Sequence edits to a minibinder against a Megavirus ankyrin repeat protein

The target is an ankyrin repeat protein from Megavirus.

Target sequence: MNVWNKIRGYAQISDINNNLYNDDFNKFVKLCNQNFNKSDYKTHFQDFDQKQISKIIADHPKIIKSEINIKIIKALLLLQPNIVFKLPKSNFMNIFPRVKNYIDGNVCDSLGNTFIYYLVDDIRNIIKILQSDIDLNINNINNTGETFIHYMFLKWYIPPKKNILCH

Starting binder sequence: MSFDEFLRKLRDGKADEGFKFIREAFSKADVIRFLQLIDDLLFNGDEGIRREAYRRNQELFRRVDREYRARLKREGR

Co-folded model of the target and the binder:
């Protein structure tokens, strides 16, 4: 369900937003596909402010869901580091190795969690991520006083069928 | 208590003794070893040992979780 369609009138909003939307999005994608250095990204994307980037993400929610869009994901990770929390969990390990150098592993969400707190589905994938060269503070304390080990230990104490902590 | 002793207590089903050290700062390597222990216990360990450790610690896990959550509320976290 597209919330924007509910807020806007169908005919008039469709005409205006489609024209603005395609122009800004096409320009952004073109910039993402050009070569740029991580150190120069602000100059490379200087024509896009945070509101425009947020609108592009809101209007194109699937652009960060597929590894086919790796260059776009790299740019978005630099421009809005919090999109790491929006990367698809089911496809994360296909995307992560290709974008790991663009991830700020220390960015926190509104709960004080870094992205590693949310990768609870597969311990082996977490191990692979931690064995990589990604810079993250494994001892981050979230807003409820939990480190990552705290979070994992407490989450695994309740017995799902075969994911039981033994003591 | 060393990190190696912490891992030994978890493997032996002594979660309450290990819980006291969860808030200590750990190296990334220590966290990896912790996760490898959990992976080993869940997927490679003796089924009898897992079932016995689970049975002994089920009530303790629930008590420890209630105490931990109560402490967080007192600390305003």

All structures and effects on binding are computed predictions, not measurements.

With F to Y at position 21 and V to L at position 31, predicted binding holds about steady. Binder residue 21, in helix 2, makes no stable contact in either form. In helix 3, L31 keeps the valine's contacts with target I138, F148 and I149 and also reaches L130. This hydrophobic patch seems to accept a larger side chain without rewarding it. The starting sequence remains the working design.

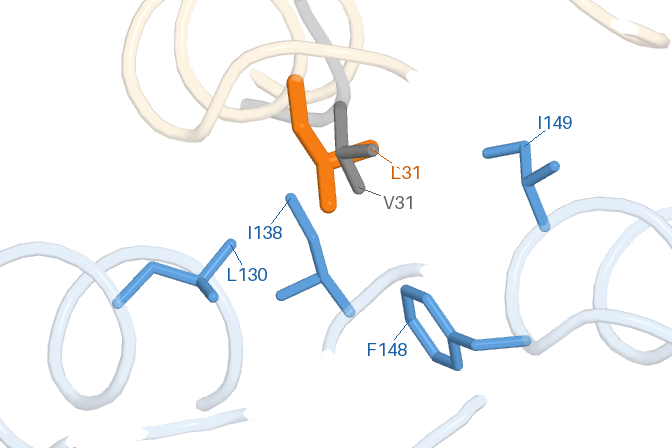
V to L at position 31, with the old side chain gray, the new one orange, and target L130, I138, F148 and I149 blue. These views use one predicted model apiece and draw its polar contacts as dashes; some don't hold up in repeat predictions, and the text doesn't count them.

For R to K at position 23, the computed effect is negligible. The edit preserves a positive charge in helix 2, and although the binder shifts, neither side chain holds a contact with the target. The edit is not kept.

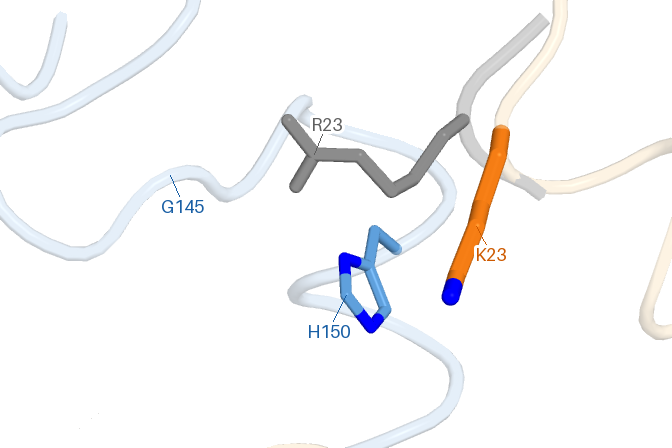
R to K at position 23, with target G145 and H150.

The variant with I to F at position 22 is expected to bind about as well as the working design. This helix 2 residue still lies against target F153 but trades H150 for I149, while binder F43 gains target W156. Either hydrophobic side chain appears to serve, and I22 stays.

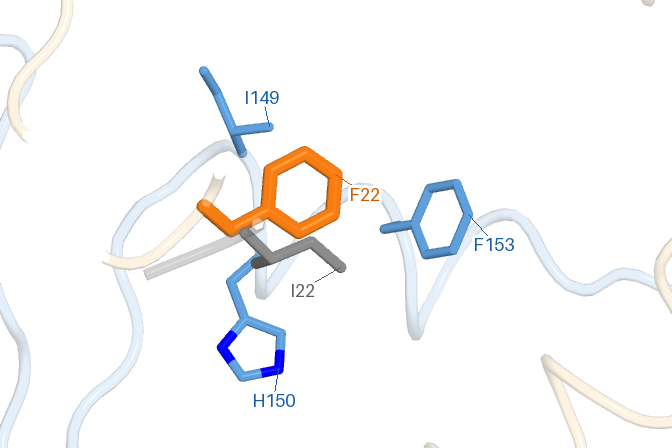
I to F at position 22, with target I149, H150 and F153.

As for R to S at position 23 with A to W at position 53, the variant is predicted to bind much like the working design. Neither site, in helices 2 and 4 respectively, engages the target before or after. Binder V64 picks up target L154 without evident benefit, and neither edit is retained.

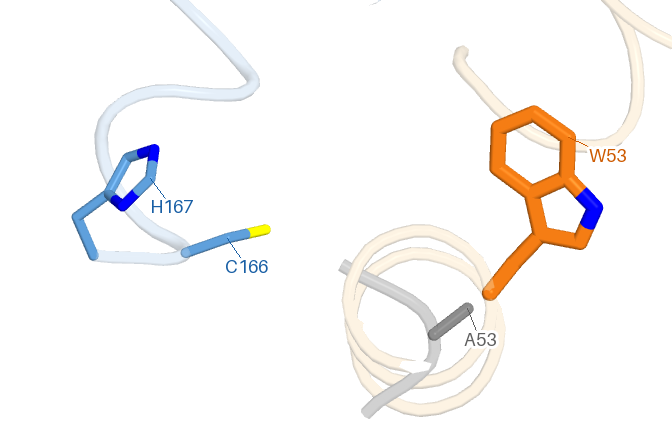
A to W at position 53, with target C166 and H167.

With I to V at position 32, modelled binding is essentially unchanged. The shorter helix 3 side chain still meets target L130 and Q131, suggesting that the extra carbon is dispensable. The binder shifts, bringing its K28 against target I138 and its I38 against target W156. The working design keeps I32.

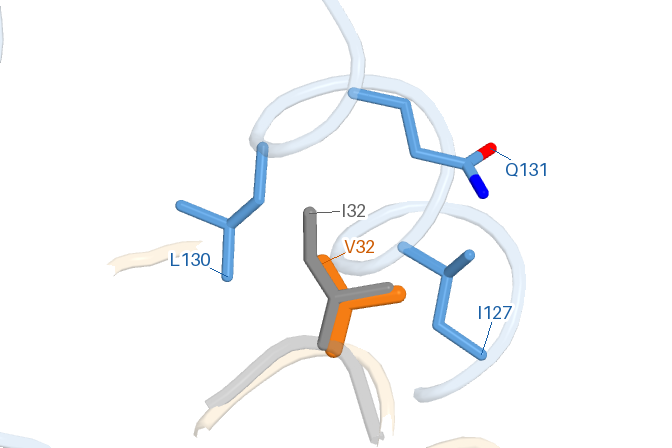
I to V at position 32, with target I127, L130 and Q131.

The pairing of L to F at position 10 and Y to N at position 68 is predicted to be inconsequential. In helix 1, F10 gains a contact with target F153, while N68 in helix 4 gives up the tyrosine's contacts with target E146, H150 and L154. The pose also moves. Gain and loss may cancel, or both may be minor, and neither edit is kept.

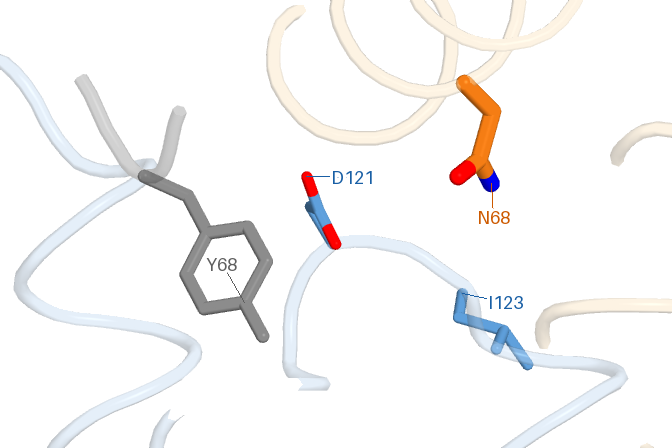
Y to N at position 68, with the old binder laid onto the new pose and target D121 and I123 drawn.

The variant with D to E at position 39 is expected to match the working design in binding. D39, in helix 3, forms a salt bridge with target R124. Glutamate preserves the charge, but this variant cannot be placed reliably on the target, so whether the bridge survives is unknown. D39 stays.

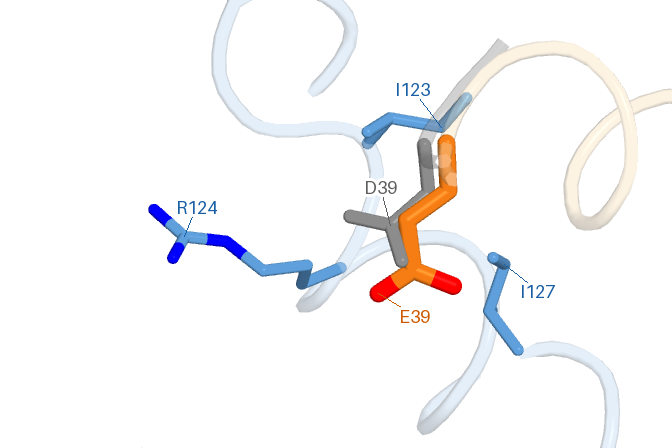
D to E at position 39, with target I123, R124 and I127.

In the case of A to V at position 53 and R to I at position 56, predicted binding is much as before. Both helix 4 sites lack stable contacts, so the added hydrophobic surface finds no partner. The binder moves and its F34 leaves target I149. The edits are set aside.

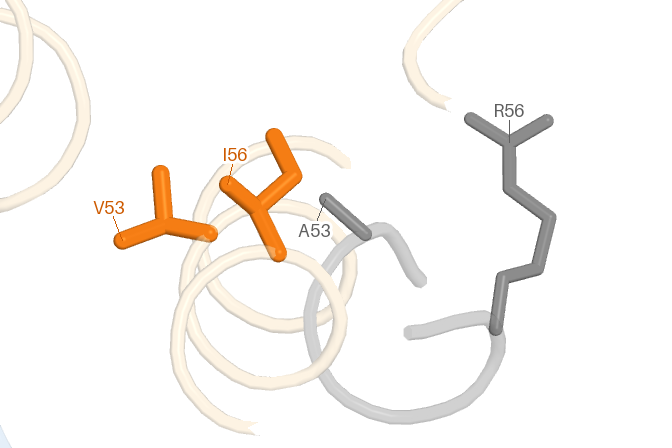
A to V at position 53 and R to I at position 56, with the old binder laid onto the new pose.

With K to F at position 28 and F to L at position 43, predicted binding weakens. In helix 3, K28 rests on target L130 and hydrogen bonds to the backbone of target I134, whereas binder loop residue F43 only grazes target R124. A phenylalanine side chain cannot donate such a bond, which may explain the loss, but the new pose is uncertain and the edits are not separated. Both are dropped.

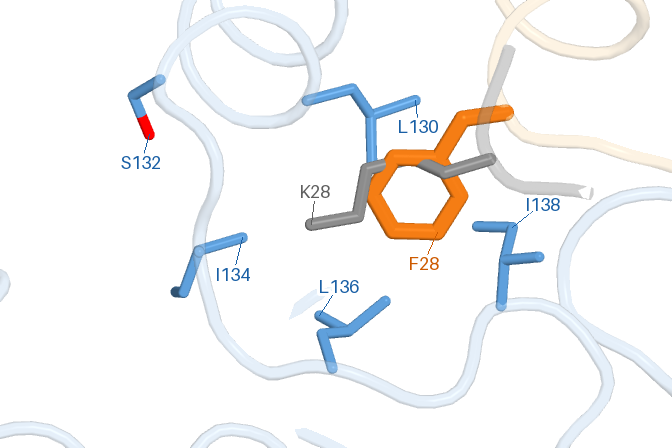
K to F at position 28, with target L130, S132, I134, L136 and I138.

For R to Y at position 62, the computed verdict is neutral. Either helix 4 side chain lies against target Y157, so the charge seems unnecessary. Contacts appear elsewhere, including a hydrogen bond from binder Y68 to the backbone of target G145, but bring no clear advantage. R62 remains.

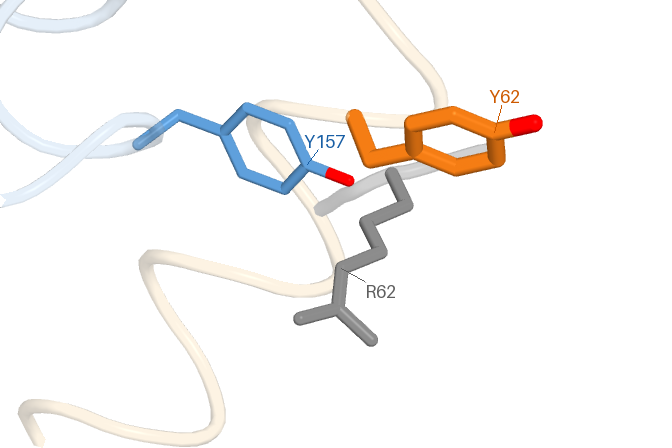
R to Y at position 62, with the old binder laid onto the new pose and target Y157 drawn.

The variant with R to S at position 50 is expected to bind more tightly than the working design. This loop residue has no stable target contact in either form, so its own contacts do not explain the gain. Elsewhere, binder R69 forms a salt bridge with target E146 and binder F61 meets target L154, while binder L35 loses target I123. S50 is carried forward.

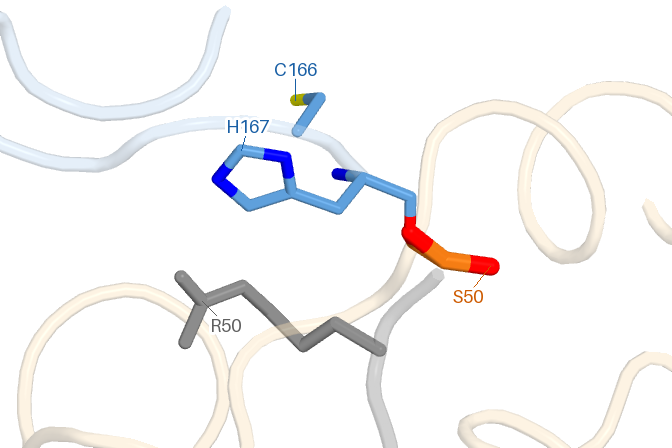
R to S at position 50, with target C166 and H167.

As for L to W at position 42 with F to E at position 43, the variant is predicted to bind far more tightly. Both old loop residues merely brush the target. W42 now hydrogen bonds to target Y157 and lies along Y157, I158, P159 and P160, a surface suited to a broad aromatic ring, while E43 forms a salt bridge with target R124.

The binder also resettles. Its L7 and R11 reach target L165 and its F19 meets target I149, while hydrogen bonds from binder F26 and K28 to target N139 and I134, respectively, are lost. This variant alone cannot divide the credit, and both edits enter the working design.

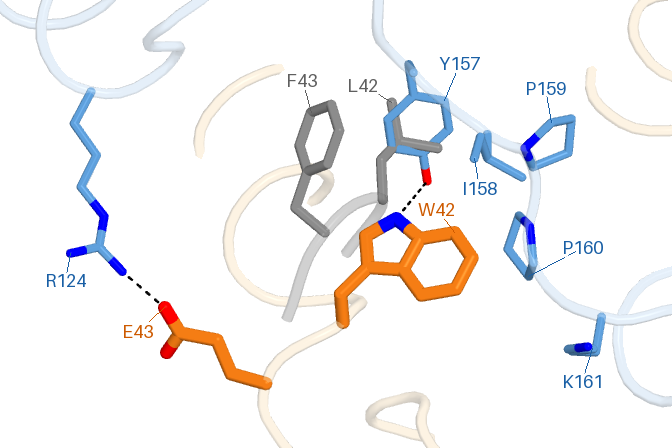
L to W at position 42 and F to E at position 43, with the old binder laid onto the new pose and target R124 and Y157 to K161 drawn.

With V to A at position 31 and L to A at position 35, predicted binding weakens sharply. In helix 3, residue 31 exchanges target I138 and I149 for L130, and residue 35 keeps target I127 and M152 but loses I123 and F148. The pose shifts. Two methyl groups probably leave this hydrophobic patch underfilled, and the edits are rejected.

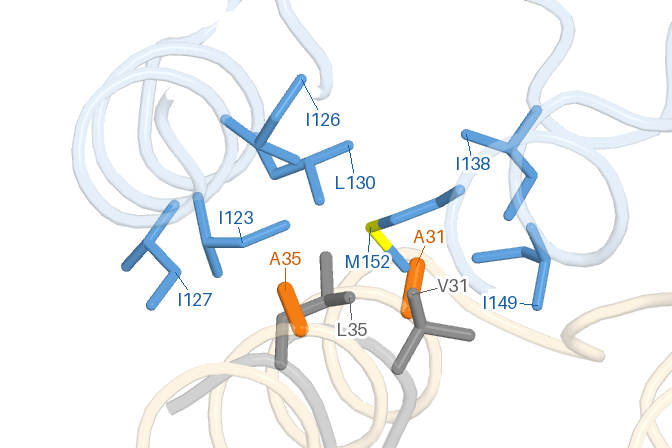
V to A at position 31 and L to A at position 35, with target I123, I127, L130, I138, I149 and M152 among the residues drawn.

For F to Y at position 21 with W to A at position 42, the computed effect is negligible. Binder residue 21 again makes no stable contact. A42 loses the hydrogen bond and all the packing along target Y157 to P160. The tryptophan thus appears dispensable despite its extensive contacts, which points toward binder E43 as the larger source of the earlier gain. The working design is unchanged.

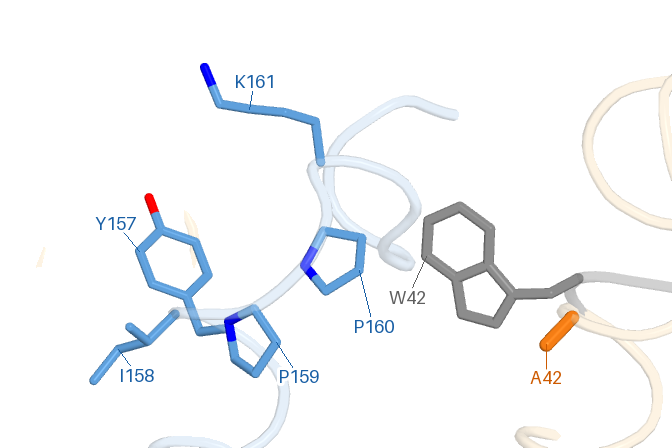
W to A at position 42, with target Y157, I158, P159, P160 and K161.

The variant with L to A at position 35 and E to K at position 43 is expected to bind far less tightly than the working design. Binder A35 still touches target I123, I127 and M152 but no longer F148. Binder K43 loses the salt bridge and now has the same charge as target R124. Poorer packing, the charge reversal or both could be responsible, and neither edit is kept.

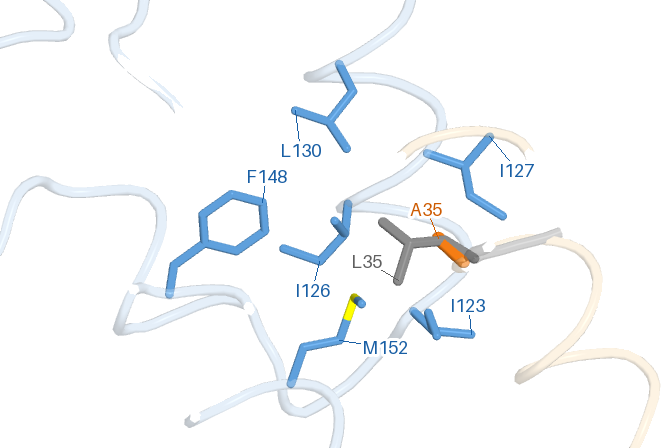
L to A at position 35, with target I123, I126, I127, L130, F148 and M152.

In the case of K to I at position 28, predicted binding is much looser. Isoleucine preserves the packing against target L130 and I138 but loses the lysine's hydrogen bond, made in the working design to the L130 backbone. The binder shifts, its L7 leaving target L165 and its R23 no longer resting on target N139 and I141. Together with the earlier phenylalanine variant, this suggests that the lysine's amino group helps to position the binder. K28 stays.

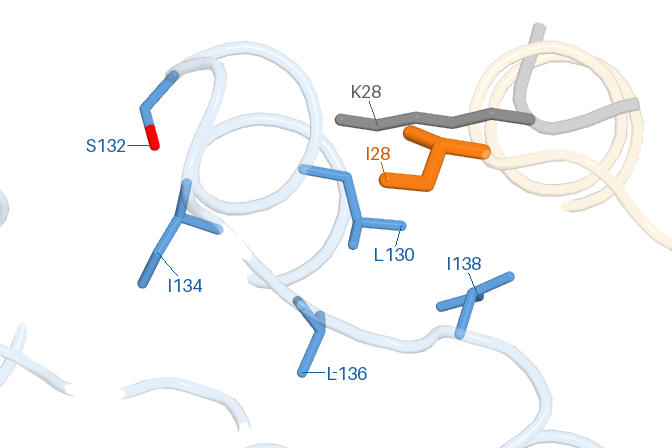
K to I at position 28, with target L130, S132, I134, L136 and I138.

With R to K at position 23 and D to L at position 39, modelled binding falls steeply. In the working design, R23 makes a backbone hydrogen bond to target N139 and lies against N139 and I141, whereas K23 only skims target H150. Binder L39 still touches target R124 but loses the salt bridge and target I123, and the pose moves. The missing charge is a plausible cause, yet K23 may contribute, since its earlier neutral result came when that position had no contacts. Both edits are discarded.

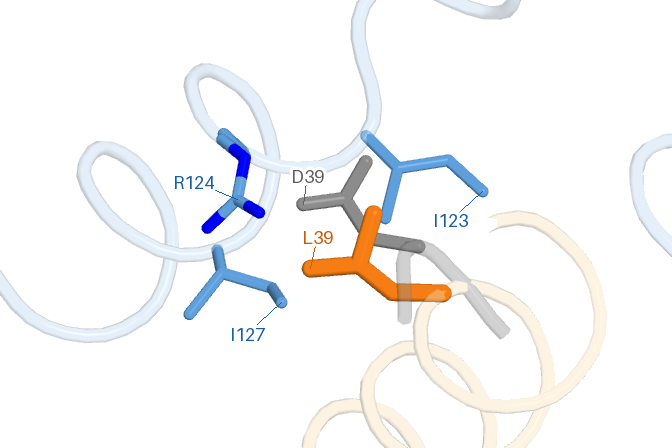
D to L at position 39, with target I123, R124 and I127.

The pairing of D to N at position 16 and E to F at position 43 is predicted to be strongly detrimental. In helix 2, residue 16 loses only a glancing contact with target H150. Restoring binder F43 removes the salt bridge to target R124, and the binder shifts, releasing target L165 from its L7 and R11. The lost glutamate is the likelier cause, although it is not tested alone. Neither edit is kept.

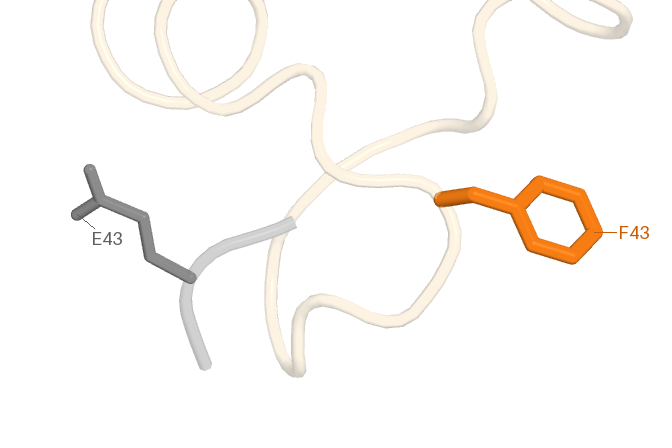
E to F at position 43, with the old binder laid onto the new pose.

The best design overall carries L to W at position 42, F to E at position 43 and R to S at position 50. It is predicted to bind far more tightly than the starting binder, and its interface is modelled with confidence.

Final binder sequence: MSFDEFLRKLRDGKADEGFKFIREAFSKADVIRFLQLIDDLWENGDEGISREAYRRNQELFRRVDREYRARLKREGR

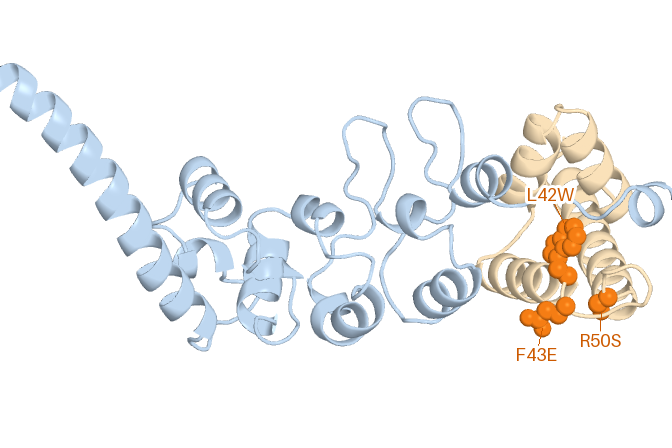
The final complex, with the target pale blue, the binder pale orange and side chains that differ from the start as orange spheres.

The predictions favor a binder whose helix 3 covers the target's hydrophobic face with V31, I32, F34, L35 and I38, supported by binder L7, L10, F19 and R23. Leucine at 31 or valine at 32 is tolerated in the starting design. Polar contacts appear to anchor this packing: lysine at binder position 28 bonds to the target backbone, and acidic residues at 39 and 43 pair with target R124. Serine is favored over arginine at 50 for reasons that remain unclear, while the large ring at 42 seems optional. Bearing in mind that most losses come from paired edits, the predictions argue against shrinking 31 and 35 to alanine, placing a hydrophobic residue at 28, and removing or reversing the negative charges that face target R124.